The target was a PTS EIIA type-1 domain-containing protein from Lactobacillaceae.

Target sequence: MFGFKKKSAESELKAPAAGKIIELAETKDPVFSTGAMGQGFGLDPTDGTIYAPISGTVSVVADTKHAIGIQTGDGLEVLLHLGIDTVELKGQFFELDVSKGQKVSASDRLGSMDLEQIKSKGYETTIMTVVTNSADKGIEVVPEPGTIEAGQTAAHLNQS

Starting nanobody, numbered sequentially along the chain: QVQLQESGGGLVQAGGSLRLSCTASGRTSSINAMGWFRQAPGKDREFVAAIYLRGGFTDNAGSVKGRFTISRDNAKNTVYLQMNSLKPEDTAVYYCAASRRYLAATAEEFDYWGQGTQVTVSS

Backbone model:
Amino acid sequence: MFGFKKKSAESELKAPAAGKIIELAETKDPVFSTGAMGQGFGLDPTDGTIYAPISGTVSVVADTKHAIGIQTGDGLEVLLHLGIDTVELKGQFFELDVSKGQKVSASDRLGSMDLEQIKSKGYETTIMTVVTNSADKGIEVVPEPGTIEAGQTAAHLNQS
Amino acid sequence: QVQLQESGGGLVQAGGSLRLSCTASGRTSSINAMGWFRQAPGKDREFVAAIYLRGGFTDNAGSVKGRFTISRDNAKNTVYLQMNSLKPEDTAVYYCAASRRYLAATAEEFDYWGQGTQVTVSS
């Protein structure tokens, strides 16, 4: 079976930033860490440039610029959440280069977060990447923990 | 079995303000997103704003960004749309909508709908 599993654009999530991939349960966000928002992974970024983890259409752009939703062609709903409790920053220290309705490819640049300023205000910069409808789609998200560059495979999407 | 009831519509002069309310009742524990759509005569419903209850953030359509604010009163299962700097182009029936999904952006992704409230902005 090795080498003949499903190979589609929706079989992987790419790293949205350079940094360290961690299990979602290890993040300090009490909602995401329990899986309440779906299966996914955390990333502790070393660089603030943010890239699309998957190809699709931008479906959600938070008014406070800390969260982006992407809907894939096969109906996965992927949320990229930049930092923990960062809605409280009211859009400060985030720049987004995309808008609702825009098509993106995996590893396209989405914008940036100012890691130093966010940390200086007392916020964690951990990025959560989750498939919010993973249960409905029968998808298991299997992260590859460890140090990673943006655009490399961060997690595999398996049919359960 | 979720019911949504809008209120607060009416006639207002350009540059004025209105606040719409939407109260949810019934089996509301399954609701993870609430929002507002609007429909002008002869046009399709268009997204106005949403609040994502689990994520705790909002999304406004570009045409209303900076003028409209969606907010929630958790204790009353009520969402509000504060509409400032109203323009004649904002004239429409405004519909409250709710979704069981954590994220919902299109009308097809909302499961429950109110009956609508008319907003008319005169020049």
């Amino acid at each position: 079976m090795f080498g003949f599993k499903k190979k589609s654009a929706e079989s992987e999530l790419k790293a949205p930033a350079a940094g360290k991939i961690i299990e979602l349960a290890e993040t300090k966000d009490p909602v995401f860490s329990t899986g309440a928002m779906g299966q996914g992974f955390g990333l502790d970024p070393t660089d603030g440039t943010i890239y699309a983890p998957i190809s699709g259409t931008v479906s959600v752009v938070a008014d406070t610029k800390h969260a982006i939703g992407i809907q894939t062609g096969d109906g996965l709903e992927v949320l990229l959440h930049l930092g923990i409790d960062t809605v409280e920053l009211k859009g400060q220290f985030f720049e987004l280069d995309v808008s609702k309705g825009q098509k993106v490819s995996a590893s396209d640049r989405l914008g940036s977060m100012d890691l130093e300023q966010i940390k200086s205000k007392g916020y964690e910069t951990t990025i959560m990447t989750v498939v919010t409808n993973s249960a409905d789609k029968g998808i298991e998200v299997v992260p590859e923990p460890g140090t990673i560059e943006a655009g490399q495979t961060a997690a595999h999407l398996n049919q359960s | 079995q979720v019911q949504l009831q809008e209120s607060g519509g009416g006639l207002v002069q350009a540059g004025g303000s209105l606040r719409l309310s939407c109260t949810a009742s019934g089996r509301t524990s399954s609701i993870n997103a609430m929002g507002w759509f609007r429909q002008a005569p002869g046009k399709d419903r268009e997204f106005v704003a949403a609040i994502y209850l689990r994520g705790g953030f909002t999304d406004n359509a570009g045409s209303v960004k900076g003028r409209f604010t969606i907010s929630r009163d958790n204790a009353k299962n009520t969402v509000y749309l504060q509409m400032n700097s109203l323009k004649p182009e904002d004239t429409a029936v405004y519909y409250c909508a709710a979704s069981r999904r954590y994220l919902a952006a299109t009308a097809e992704e909302f499961d429950y709908w109110g009956q609508g409230t008319q907003v008319t902005v005169s020049s």

Structures and effects on binding alike are a model's predictions, presumably reasonable but never measured.

The first mutant changed phenylalanine 57 to glutamine in CDR2, where the ring had rested against the target's Val60, Ala62, His66 and Ala67. Computed binding fell sharply, and no reliable pose emerged. A polar amide was probably a poor match for this largely nonpolar patch.

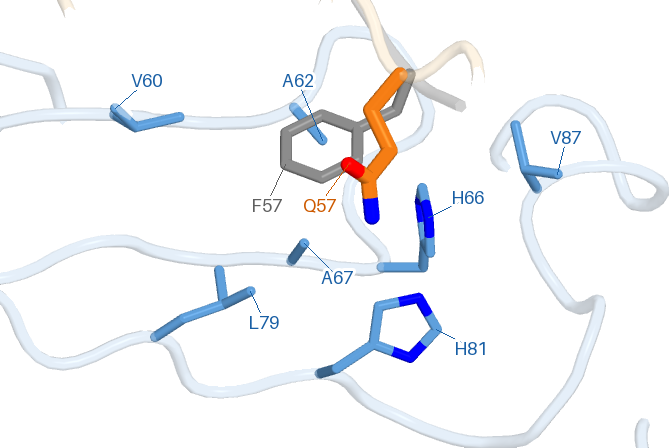
Phenylalanine 57 to glutamine, overlaid on the earlier pose near Val60, Ala62 and His66, with the old side chain gray, the new orange and target residues blue. These views use one predicted model apiece and draw its polar contacts as dashes; some don't hold up in repeat predictions, and the text doesn't count them.

The next combined tyrosine 52 to valine in CDR2 with alanine 105 to glutamine in CDR3. Tyr52 had packed against the target's Val60, while Ala105 grazed its Ser59. Computed binding dropped steeply, leaving the placement uncertain. Lost aromatic packing or crowding by glutamine could have been responsible.

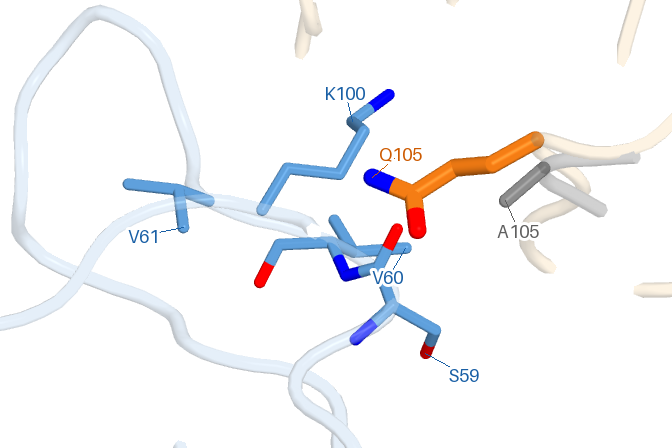
Alanine 105 to glutamine, overlaid near target Ser59 and Lys100.

Arginine 101 to isoleucine accompanied tyrosine 102 to aspartate in CDR3. The arginine had formed a salt bridge with target Glu77; the tyrosine had touched Ala36, Met37 and Thr132 and hydrogen-bonded to the Ala36 backbone. Computed binding went far down, without a dependable pose. Charge beside the target's methionine may have been costly, though neither substitution was isolated.

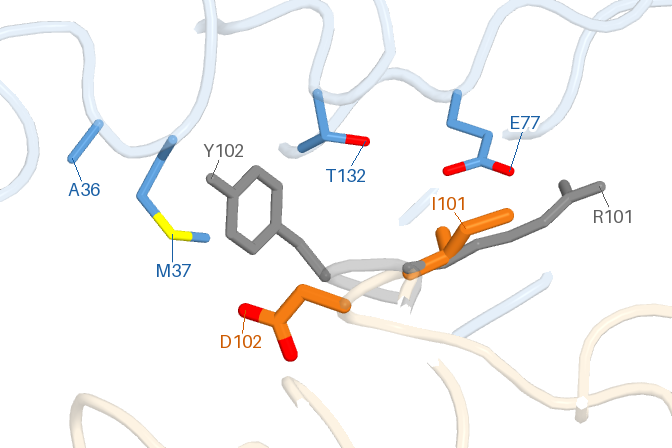
Arginine 101 to isoleucine and tyrosine 102 to aspartate, overlaid near target Met37 and Glu77.

Tyrosine 102 to leucine altered the same contact with target Ala36, Met37 and Thr132. Computed binding went up, and this mutant became the incumbent. Leucine gave up the hydrogen bond but still packed against Met37 and Thr132, suggesting that nonpolar fit mattered more here.

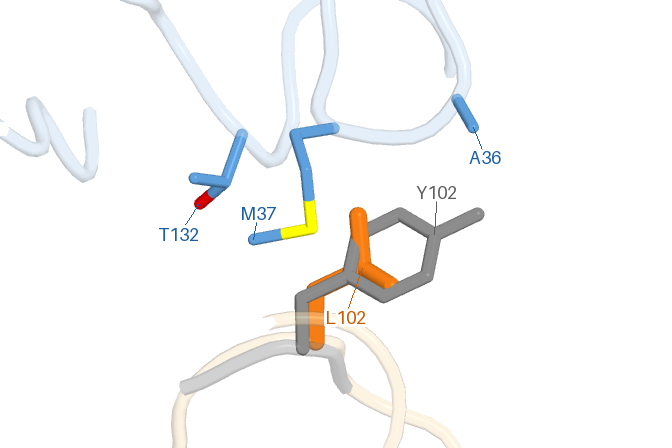
Tyrosine 102 to leucine beside target Ala36, Met37 and Thr132.

Threonine 58 to aspartate changed a CDR2 residue that had hydrogen-bonded to target Asp63, including backbone to backbone. The result was a large fall in computed binding and no trustworthy pose. Replacing a hydroxyl with a carboxylate likely turned attraction into repulsion.

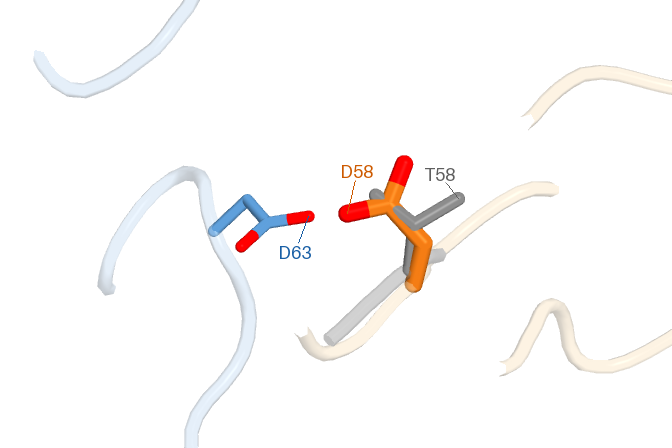
Threonine 58 to aspartate, overlaid near target Asp63.

Next door came aspartate 59 to proline. Asp59 had touched the target's Val60 and Val61, hydrogen-bonded to Val61 and Asp63, and paired with Lys100, despite lying near the like charge of Asp63. Computed binding plunged, and the model could not settle on a pose. Proline, rigid and lacking an amide hydrogen, may have disrupted the backbone alignment.

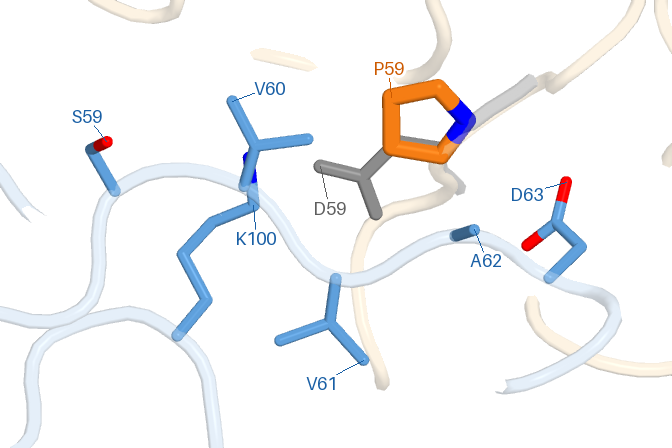
Aspartate 59 to proline, overlaid near target Val61, Asp63 and Lys100.

Tyrosine 52 to histidine and phenylalanine 57 to tyrosine altered the rings covering target Val60 and, for Phe57, Ala62, His66 and Ala67. Computed binding was much lower and the pose doubtful. Both positions stayed aromatic, so shape or the placement of polar atoms presumably mattered at one or both.

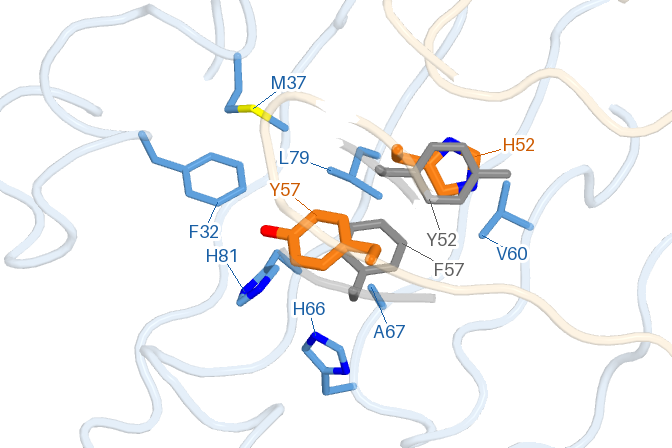
Tyrosine 52 to histidine and phenylalanine 57 to tyrosine near target Val60, His66 and Leu79.

Tyrosine 52 to isoleucine put a branched side chain where the ring had met target Val60. Down went computed binding, by a wide margin, with no convincing pose. Hydrophobicity alone apparently could not replace tyrosine's shape and reach.

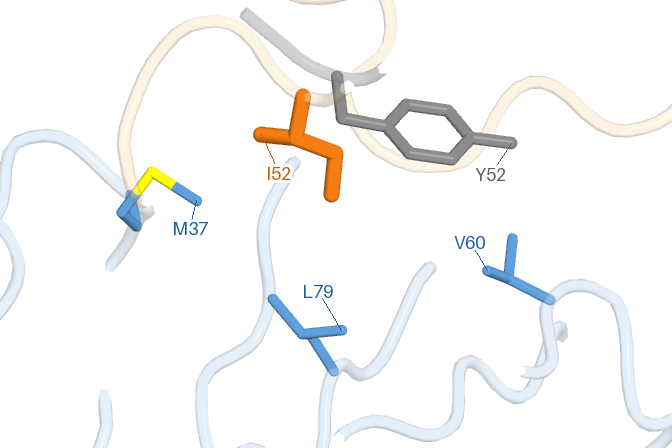
Tyrosine 52 to isoleucine near target Met37, Val60 and Leu79.

Alanine 107 to proline involved a CDR3 position without lasting target contact. Computed binding held about level, and the incumbent stayed. Proline also remained clear of the target, and the loop seemed to tolerate it.

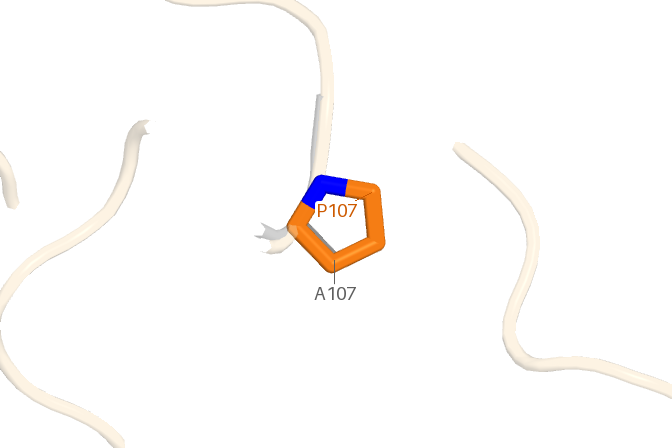
Alanine 107 to proline, with no target residue close enough to draw.

Phenylalanine 57 to isoleucine revisited the ring lying on target Val60, Ala62, His66 and Ala67. Computed binding declined heavily. Isoleucine touched Ala62, Ala67 and Leu79 but lost Val60 and His66, suggesting that a broad, flat ring spanned the patch better.

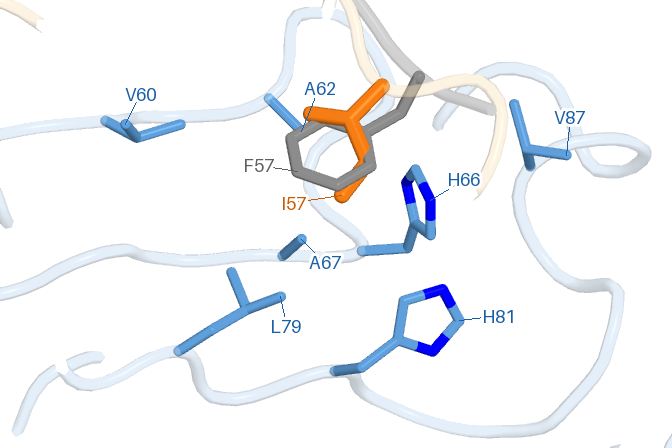
Phenylalanine 57 to isoleucine among target Val60, Ala62, His66, Ala67 and Leu79.

Phenylalanine 57 to methionine, at that same patch, was paired with glutamate 109 to phenylalanine, where the CDR3 glutamate had brushed target Gln71. This mutant lost much of its computed binding and had no clear pose. Losing the ring at 57 was a plausible cause, although the second substitution may have contributed.

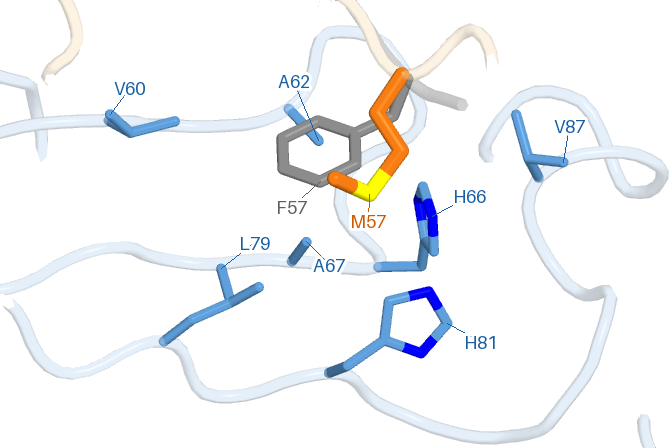
Phenylalanine 57 to methionine, overlaid near target Val60, Ala62 and His66.

Arginine 54 to lysine in CDR2 came with arginine 101 to serine. In the incumbent, Arg54 had only skimmed target Val31, Ala36 and Met37, and Arg101 had skimmed Glu77 and Asn133. Computed binding rose, and both substitutions were carried forward. Lys54 kept the light contacts, Ser101 made no persistent ones, and binder Asp59 lost its backbone hydrogen bond to target Asp63. These contacts did not explain the gain.

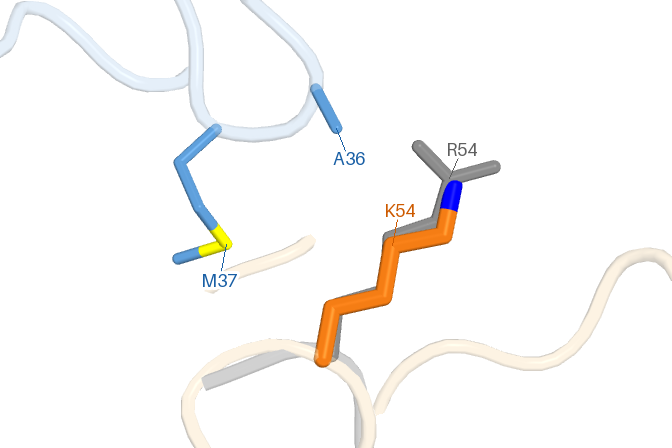
Arginine 54 to lysine beside target Ala36 and Met37.

Tyrosine 52 to methionine and lysine 54 to methionine replaced the ring on target Val60 and the charged chain near Val31, Ala36 and Met37. A steep decline in computed binding followed, with the pose unresolved. This fitted a need for tyrosine at 52, without excluding a cost at 54.

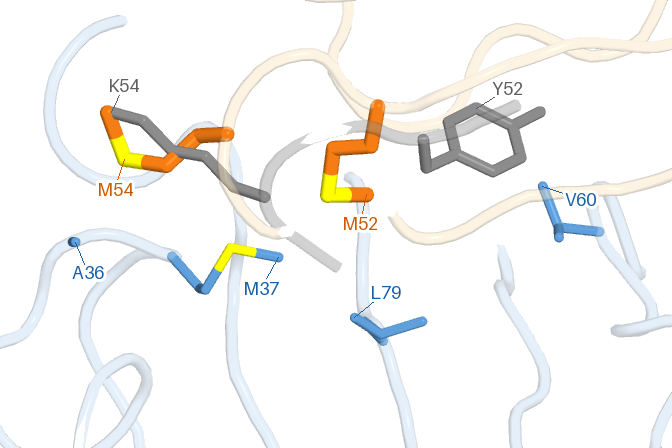
Tyrosine 52 to methionine and lysine 54 to methionine near target Met37 and Val60.

Aspartate 59 to lysine was combined with leucine 102 to tyrosine. Asp59 had lain along target Val60 and Val61, between Asp63 and its salt-bridge partner Lys100; Leu102 had touched Met37 and Thr132. Computed binding sank far below the incumbent's, and no credible pose remained. Tyrosine had been tolerated earlier, so suspicion fell mainly on the long, positive lysine near target Lys100.

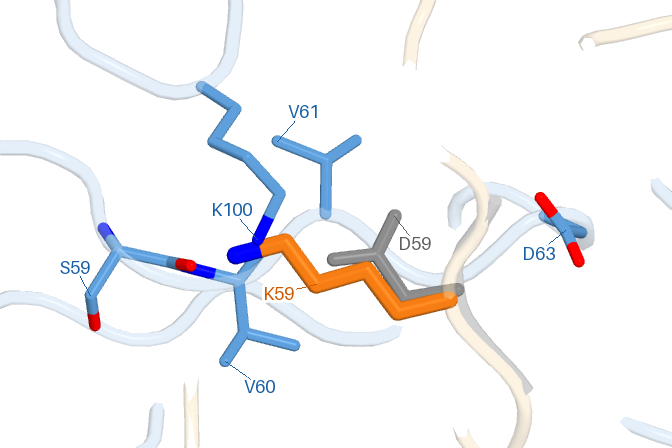
Aspartate 59 to lysine, overlaid near target Val61, Asp63 and Lys100.

Alanine 105 to serine added a hydroxyl to a residue now packed against target Ser59. Computed binding went down. That contact survived, but binder Phe57 lost touch with target Leu79, and binder Asp59 lost its packing and hydrogen bond with Val61. The hydroxyl may have nudged the nanobody out of position.

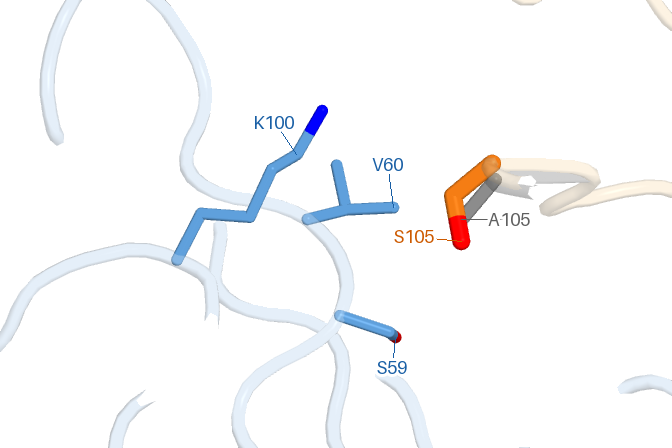
Alanine 105 to serine beside target Ser59, Val60 and Lys100.

Glycine 56 to asparagine in CDR2 joined leucine 103 to tyrosine in CDR3. Gly56 had lightly met target Val87, while Leu103 nestled against Val60, Leu79 and Thr132. Computed binding dropped greatly, and the arrangement became uncertain. Tyrosine may have overfilled the leucine's site, or the loop may have needed glycine's flexibility.

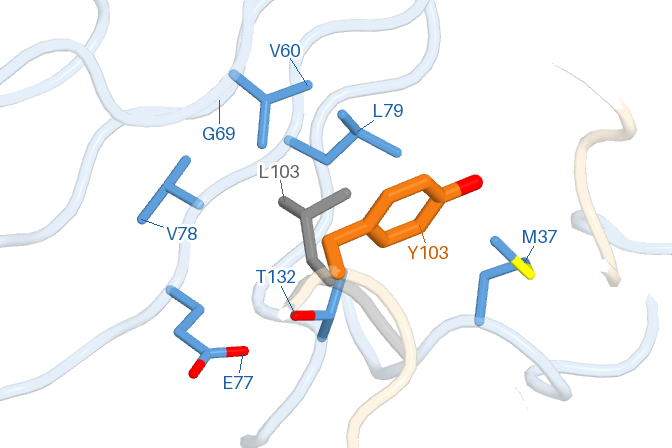
Leucine 103 to tyrosine near target Val60, Leu79 and Thr132.

Glycine 55 to leucine and aspartate 59 to serine were made together in CDR2. Gly55 had scarcely reached target Met37 and His81; Asp59 had bonded to the Val61 backbone and paired with Lys100, close to Asp63. Computed binding climbed, giving a new incumbent. Leu55 packed against target Phe32, Met37 and Leu79, while binder Ser59 kept the Val61 hydrogen bond and shed both the salt bridge and the like-charge encounter. Binder Lys54 settled against Met37, and Ala105 gained a backbone hydrogen bond to Lys100, although Phe57 lost Leu79 and binder Lys65 lost a salt bridge to Asp63. Added hydrophobic burial, relieved repulsion or both could explain the rise.

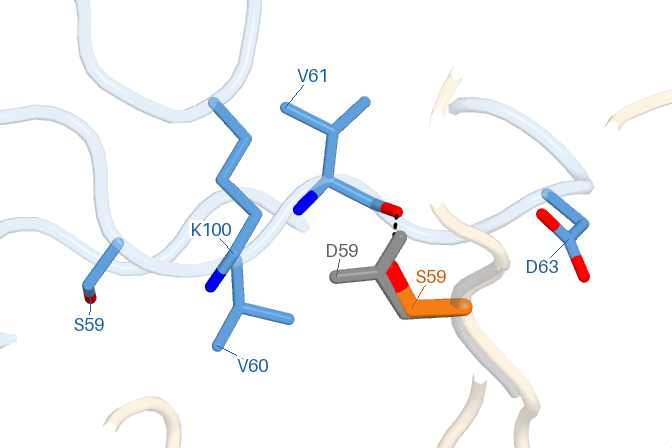
Aspartate 59 to serine beside target Val61, Asp63 and Lys100.

Phenylalanine 57 to valine came with serine 101 to aspartate. Phe57 had still covered target Val60, Ala62, His66 and Ala67, and Ser101 had faintly touched Glu77. Computed binding decreased. Valine retained only Ala62 and His66, and Asp101 brought negative charge near Glu77; either could have hurt.

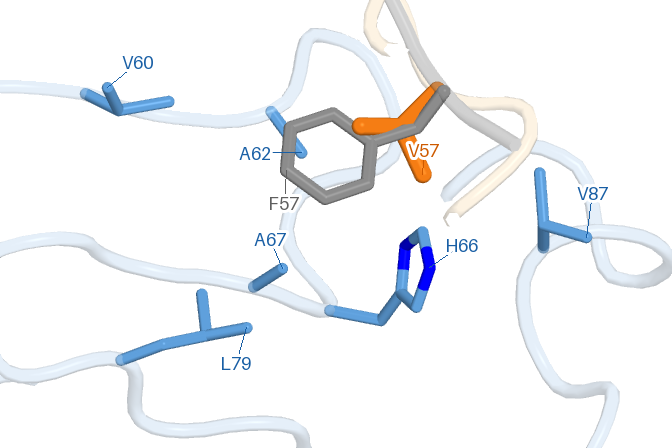
Phenylalanine 57 to valine near target Val60, Ala62, His66 and Ala67.

The best design therefore carried Lys54, Leu55, Ser59, Ser101 and Leu102. Its computed binding was far above the starting nanobody's, and its interface was confidently predicted.

Final sequence: QVQLQESGGGLVQAGGSLRLSCTASGRTSSINAMGWFRQAPGKDREFVAAIYLKLGFTSNAGSVKGRFTISRDNAKNTVYLQMNSLKPEDTAVYYCAASRSLLAATAEEFDYWGQGTQVTVSS

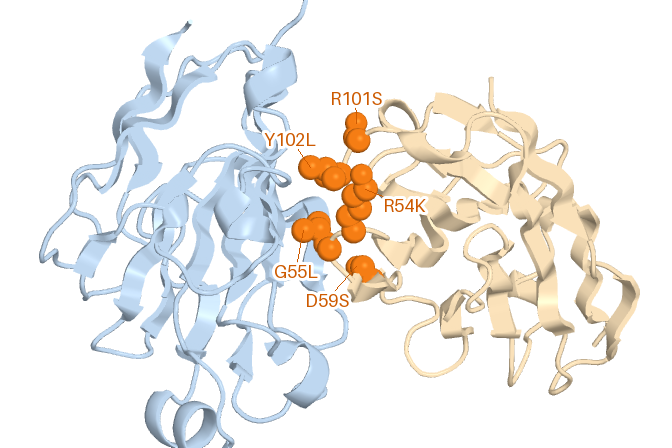
The final complex, target pale blue and binder pale orange, with side chains that differ from the start as orange spheres.

The predictions favored close-fitting, largely nonpolar cover for this target. Binder Tyr52 and Phe57 covered target Val60 and its neighbors, and every mutant replacing either had lower computed binding. Leucines at binder positions 55, 102 and 103 suited the surface formed by target Phe32, Met37, Val60, Leu79 and Thr132. Hydrogen bonds ran alongside, from binder Thr58 and framework Asn60 to target Asp63, and from a small, neutral residue at 59 to the Val61 backbone. Alanine was preferred to serine at binder position 105, while the salt bridges from positions 59 and 101 appeared dispensable. The predictions argued against acid at binder position 58 and proline at 59 and, less certainly because substitutions were paired, against lysine at 59, acid at 101 or 102, and extra bulk at 103.